Reading a nanobody interface with tubulin-specific chaperone A, mutation by mutation

Our starting design is a 122-residue nanobody with no reliably predicted way of sitting on its target, tubulin-specific chaperone A from Eurotiomycetidae. All the structures and binding effects described here come from computation, and none has been measured.

Target sequence: MAPRSQLEIATSAVQRLVKEEASYRREAEQQKERIKKLEAQDASTDENRDYMLKQERLALEETERIFPSLKQKIEESIAKLNGLLVEEGKKGAESNVEHINAAKEAIANARVAEREIA

Starting nanobody: EVQVVESGGGLVQPGGSLRLSCAASGFDFTSVLVIVGWYRQAPGNQHERVAIIDFEGETEYPDSVKGRFTISRDNAKNTGYLQMNSLKSEDTAVYYCATLRYVFGRGYVTYWGQGTQVTVSS

Here is the predicted structure of the unmutated complex.
Amino acid sequence: MAPRSQLEIATSAVQRLVKEEASYRREAEQQKERIKKLEAQDASTDENRDYMLKQERLALEETERIFPSLKQKIEESIAKLNGLLVEEGKKGAESNVEHINAAKEAIANARVAEREIA
Amino acid sequence: EVQVVESGGGLVQPGGSLRLSCAASGFDFTSVLVIVGWYRQAPGNQHERVAIIDFEGETEYPDSVKGRFTISRDNAKNTGYLQMNSLKSEDTAVYYCATLRYVFGRGYVTYWGQGTQVTVSS
């Protein structure tokens, strides 16, 4: 099996960041859902309710702090991958169409993830 | 593997004191949002929370033990403590340590120890 090219490596790096964004987004959504549920509870129903709510709110804050750094990493990874796409395109008939297409799809998905961070 | 182990229970006379320890392993008190609680259960009764301490060190006690019990934590040793003073016969129970921690992807998880017997009798 041939070694992976720089284009393939950079494509995988972008894909990992997109998966990472999705995981943190899902976690934040789940945190917000649990917070709403706890807020709707009568405090007398569970003696630990106030402590769980405080802990969950802090966990949400920690989760949300990840997004600015993640957005910057995604932007940098897209820029790197675009540069490698240009170099691959210069190979003409020697270029790898499958790798080019995977890289373009990864960039498209990453731009969606980037916009969702707002 | 996460474990919580209590120790320090025993037989004591009314008015006496005991100090319970709650040693945790498999996670780090200092690196996560961890709340430590002490609970007790006498035969035929539901669990009663007797002390709780959050990650900021804020504590809470029910009226039945307020002024007599003190919860503390040593995050460097991954250990919680319950100092029990002025013990009464009604304090006789199995005492459990519980840790509530947030786990990414799962939410809250409560880890219970095995319990340690406290018997207050003359």

Residues are numbered sequentially along each chain, not by an antibody scheme. Every mutation is in the nanobody, and each mutant is built from and ranked against the current lead, the best design up to that point.

Problem: What does Asp54Asn do in CDR2, the nanobody's second binding loop?

Solution: Predicted binding is stronger, and this mutant becomes the current lead. The nanobody now has a credible placement on a helical surface, with Asn54 resting against and hydrogen bonding to target Gln55, and making a backbone hydrogen bond to target Tyr51. Trading a negative charge for an amide that can donate hydrogen bonds plausibly suits this spot.

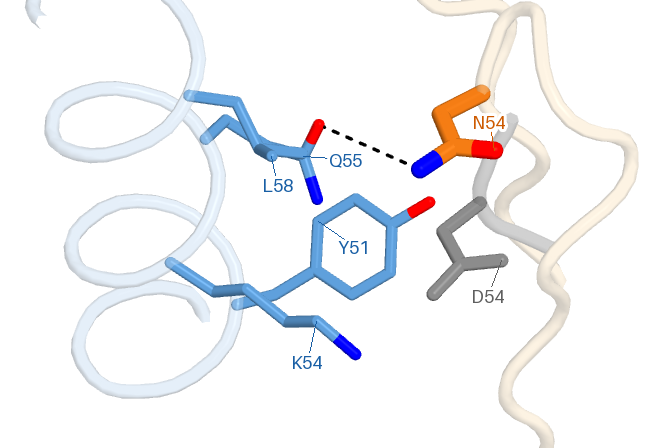
Asp54Asn, with the old side chain in gray, the new one in orange, and target Tyr51, Lys54, Gln55 and Leu58 in blue. The close-ups each come from a single predicted structure, whose polar contacts are dashed; some don't hold up in repeat predictions, and the text doesn't count them.

Problem: How does a charge reversal in CDR2, Glu56Arg, fare?

Solution: It makes predicted binding much stronger and is carried forward. The glutamate only grazed target Leu58, whereas the arginine lies against it and forms salt bridges with target Glu61 and Glu62. Nanobody Phe55 also settles onto target Leu58 and Glu62. Matching this acidic patch seems to outweigh both the like charge of nearby target Arg65 and the loss of Asn54's backbone bond to the target.

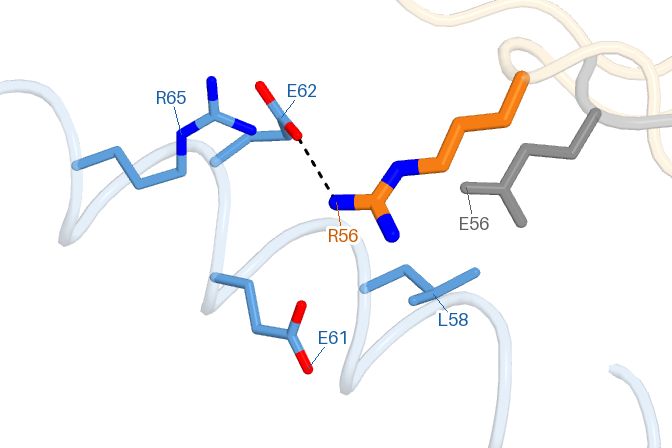
Glu56Arg beside target Leu58, Glu61, Glu62 and Arg65.

Problem: What happens next door in CDR2 with Phe55Ile?

Solution: Predicted binding is much weaker, so phenylalanine stays. Its ring lay against target Leu58 and Glu62, and with isoleucine the nanobody can no longer be placed reliably. Both residues are hydrophobic, which suggests that the reach or flat shape of the ring matters.

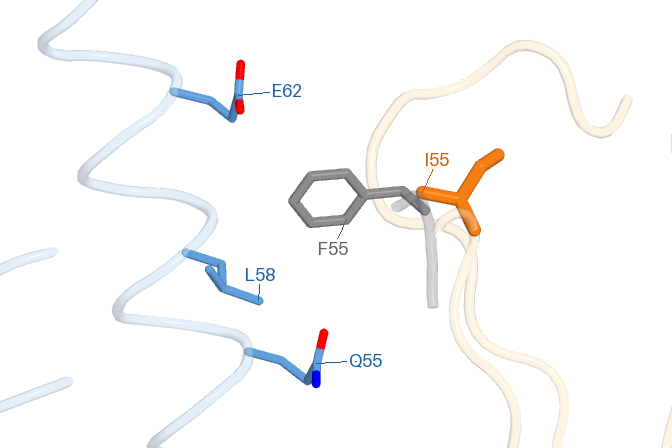
Phe55Ile with target Gln55, Leu58 and Glu62.

Problem: In the third binding loop, CDR3, what is the effect of Tyr108His?

Solution: The mutant is predicted to bind more weakly and is set aside. Tyrosine leaned on target Met52 and Gln55. Histidine keeps the Met52 contact and adds a hydrogen bond to target Glu56, but gives up Gln55. The new bond apparently does not repay the packing lost with a smaller, more polar ring.

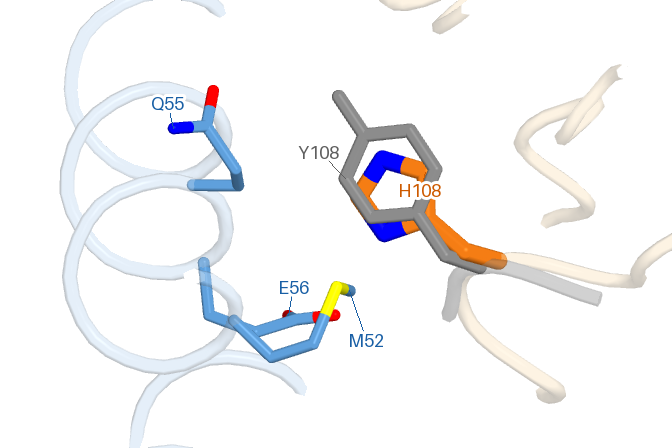
Tyr108His with target Met52, Gln55 and Glu56.

Problem: Back in CDR2, what comes of Asn54Leu?

Solution: Much weaker predicted binding follows, and the current lead keeps asparagine. Leucine cannot make the side-chain hydrogen bond to target Gln55 and rests on target Lys54 instead. The whole nanobody shifts: its Ile35 meets target Met52, and its Tyr39 and His47 hydrogen bond to target Asn48 and Glu47, respectively. Meanwhile its Leu33 leaves target Ala59, and its Phe55 leaves target Leu58 and Glu62. The amide probably helps hold the loop in register.

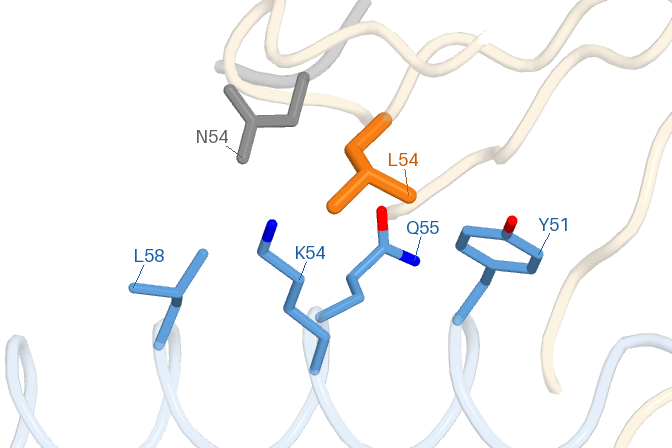
Asn54Leu among target Tyr51, Lys54, Gln55 and Leu58.

Problem: How does CDR3 respond to Gly107Glu?

Solution: Predicted binding becomes much weaker, and the mutation is dropped. Glycine made only glancing contact with target Arg34 and Glu56, and the glutamate mutant has no dependable placement. The loop may need glycine's small size or backbone freedom, though the contacts alone do not show this.

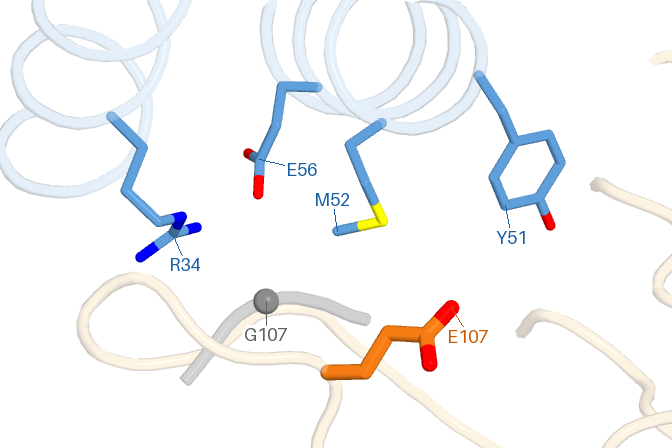
Gly107Glu with target Arg34, Tyr51, Met52 and Glu56.

Problem: Where does Tyr102Leu, also in CDR3, rank?

Solution: It falls well below the current lead, with much weaker predicted binding. Tyrosine hydrogen bonded to target Glu27, Gln31 and Arg34 while nestling against Glu27, Gln31 and Ala59. Leucine merely brushes Gln31, Arg34 and Ala59. A purely hydrophobic side chain may be a poor match for such polar surroundings, and tyrosine is retained.

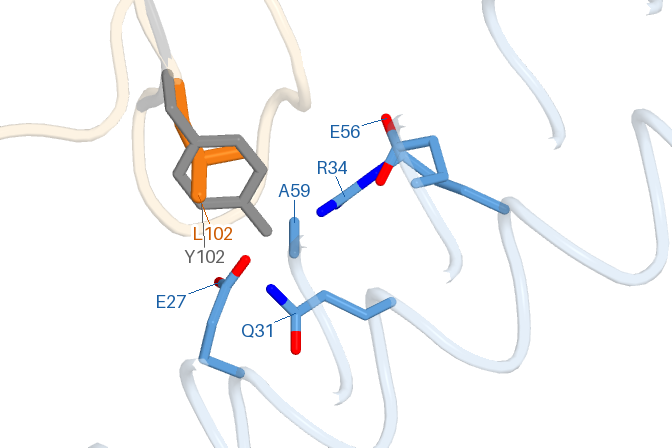
Tyr102Leu with target Glu27, Gln31, Arg34, Glu56 and Ala59.

Problem: What does removing a hydroxyl from CDR3, through Tyr108Phe, do?

Solution: Binding is predicted to be stronger, making this the current lead. Phenylalanine keeps tyrosine's contacts with target Met52 and Gln55 and extends them to target Glu56 and Ala59. Taken with the histidine mutant, this suggests that the site prefers a nonpolar ring lying snugly against the helix.

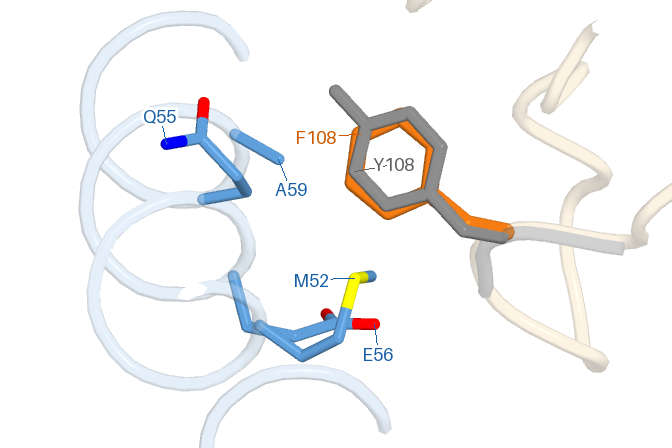
Tyr108Phe with target Met52, Gln55, Glu56 and Ala59.

Problem: What about a small amide in CDR3, Tyr102Asn?

Solution: Predicted binding is about the same, so the current lead stands. Asparagine loses tyrosine's hydrogen bonds and only skims target Glu27 and Ala59, while nanobody Phe55 gains contact with Ala59. Those bonds therefore do not look essential here. Polarity may explain why asparagine is tolerated where leucine was not, but the leucine mutant lacked Phe108, so the comparison is imperfect.

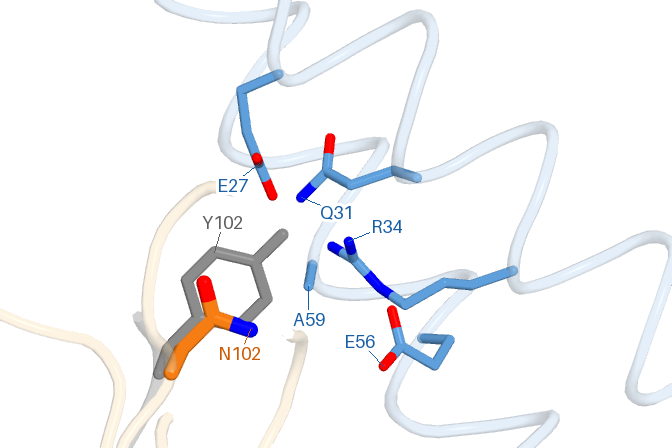
Tyr102Asn among target Glu27, Gln31, Arg34, Glu56 and Ala59.

Problem: How does shortening a CDR2 acid, Glu58Asp, play out?

Solution: There is no real change in predicted binding, and glutamate stays. It formed a salt bridge with target Lys54, while aspartate makes no lasting contact with the target. That bridge seems to contribute little, as is common when water can satisfy both charges.

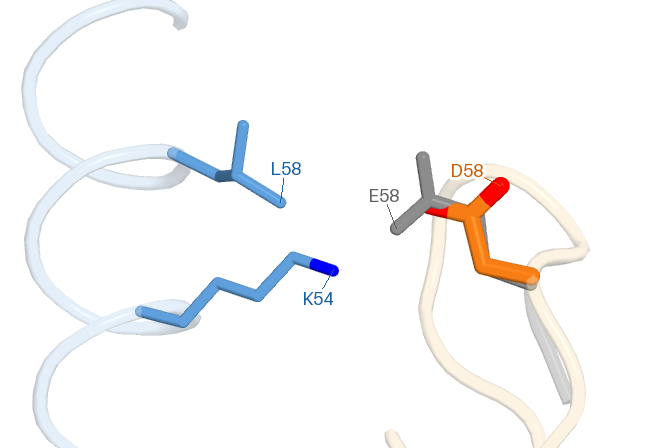
Glu58Asp with target Lys54 and Leu58.

Problem: What does Glu60Asp do further along CDR2?

Solution: Predicted binding holds level, and the mutation is not adopted. Glutamate rested against target Tyr51, and the shorter aspartate has no consistent partner on the target. This contact is probably peripheral.

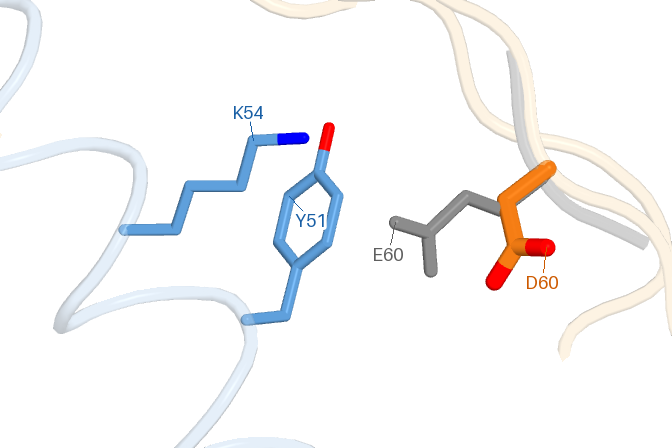
Glu60Asp with target Tyr51 and Lys54.

Problem: What follows from Phe108Asn in CDR3?

Solution: Predicted binding is much weaker, so the ring remains. Phenylalanine covered target Met52, Gln55, Glu56 and Ala59, and with asparagine no trustworthy arrangement of the complex emerges. All the variants at this position fit the idea that it needs a broad, nonpolar face.

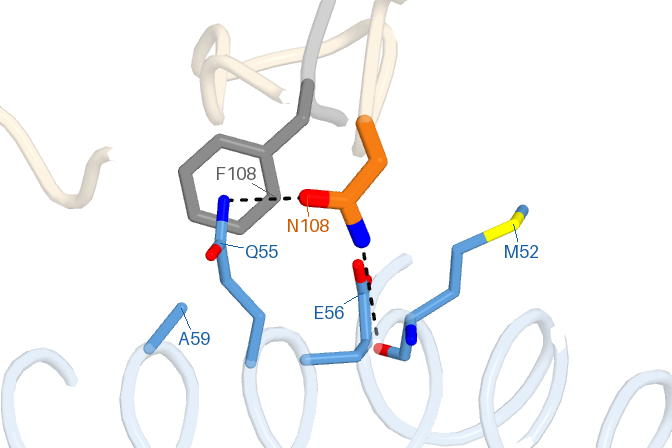
Phe108Asn beside target Met52, Gln55, Glu56 and Ala59.

Problem: How does adding a positive charge to CDR3, with Gly107Lys, turn out?

Solution: The prediction is for much weaker binding, and glycine is kept. Where glycine lightly touched target Arg34 and Glu56, lysine finds no stable contact, and the nanobody moves on the target. Since both charges do badly here, the likelier cause is added bulk or lost backbone flexibility.

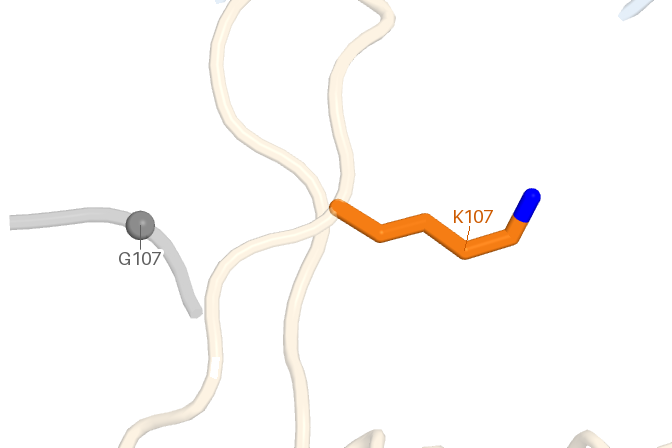
Gly107Lys, with the old nanobody overlaid on the new pose and no target residue near enough to draw.

Problem: What is the result of Phe104Arg in CDR3?

Solution: Predicted binding is essentially unchanged, leaving the current lead in place. Arginine lies against target Tyr24 and Glu27 as phenylalanine did, and adds hydrogen bonds to the side chain and backbone of target Ser23. Its long stem and flat tip can apparently stand in for the ring, but the extra bonds bring no clear gain.

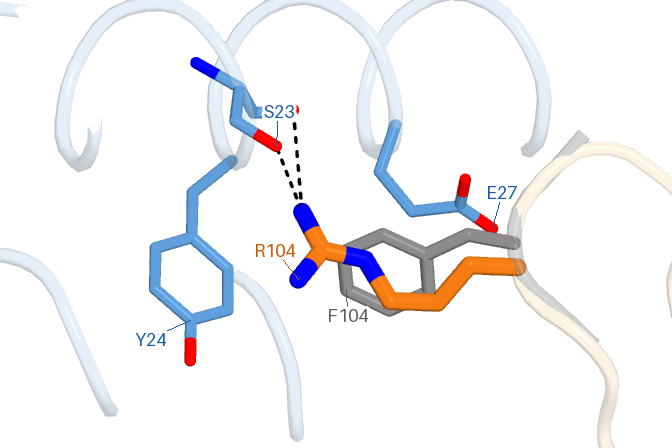
Phe104Arg with target Ser23, Tyr24 and Glu27.

Problem: What happens when Arg106Asp reverses a charge in CDR3?

Solution: The mutant roughly ties the current lead in predicted binding and is not carried forward. Either side chain only grazes target Arg34, although nanobody Gly105 gains a backbone hydrogen bond to that residue. An acid near an arginine might look attractive, but the contact is probably too slight for charge to matter.

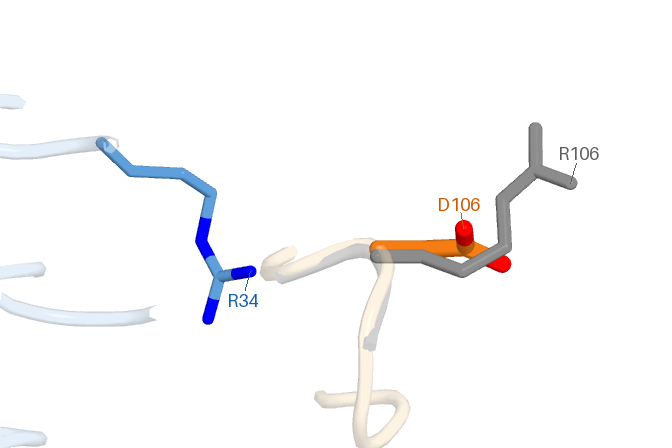
Arg106Asp beside target Arg34.

Problem: In the first binding loop, CDR1, how does Ile35Thr fare?

Solution: It leaves predicted binding much weaker, so isoleucine stays. Isoleucine sat against target Tyr51 and Gln55, and threonine keeps only Tyr51. Nanobody Asn54 also loses its packing against Gln55, and a new salt bridge from nanobody Glu60 to target Lys54 does not compensate. The larger, nonpolar side chain seems to support the fit around target Gln55.

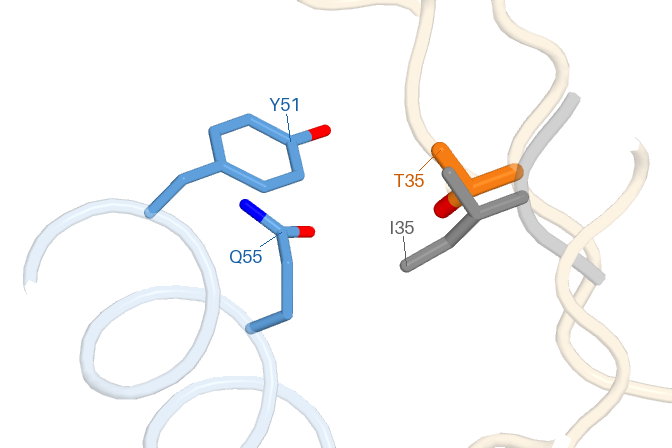
Ile35Thr with target Tyr51 and Gln55.

The best design in this series combines Asp54Asn, Glu56Arg and Tyr108Phe. Its predicted binding is much stronger than that of the starting design, and its interface is modelled with confidence.

Final nanobody: EVQVVESGGGLVQPGGSLRLSCAASGFDFTSVLVIVGWYRQAPGNQHERVAIINFRGETEYPDSVKGRFTISRDNAKNTGYLQMNSLKSEDTAVYYCATLRYVFGRGFVTYWGQGTQVTVSS

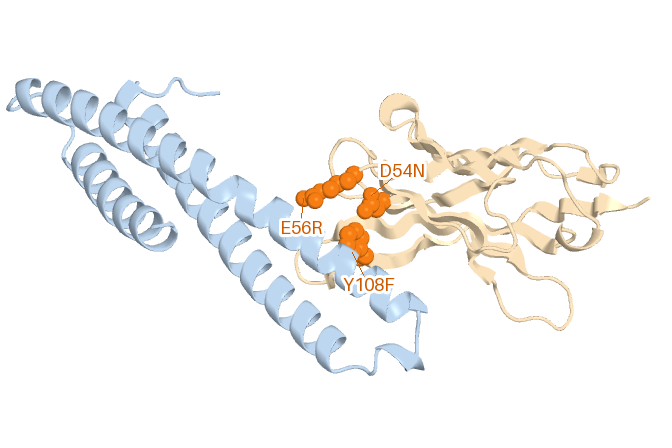
The whole final complex, with the target in pale blue, the nanobody in pale orange, and the side chains that differ from the start as orange spheres.

So what does this target want from a binder? The predictions favor a close fit along the target helix from Tyr51 to Glu62, especially around Gln55. On the nanobody, that means a hydrophobic isoleucine at 35, a neutral, hydrogen-bonding asparagine at 54, and phenylalanine rings at 55 and 108. They also favor arginine at 56, facing target Glu61 and Glu62, and glycine at 107.

Other nanobody positions have more freedom. Facing the target stretch from Ser23 to Arg34, position 102 accepts tyrosine or asparagine, both with polar groups, while 104 accepts phenylalanine or arginine and 106 takes either charge. The acids at 58 and 60 can each be shortened at little predicted cost, a reminder that a visible contact need not be an important one.

The predictions argue against acids at nanobody positions 54 and 56, leucine at 54 or 102, isoleucine at 55, smaller polar residues at 35 or 108, and long charged side chains at 107.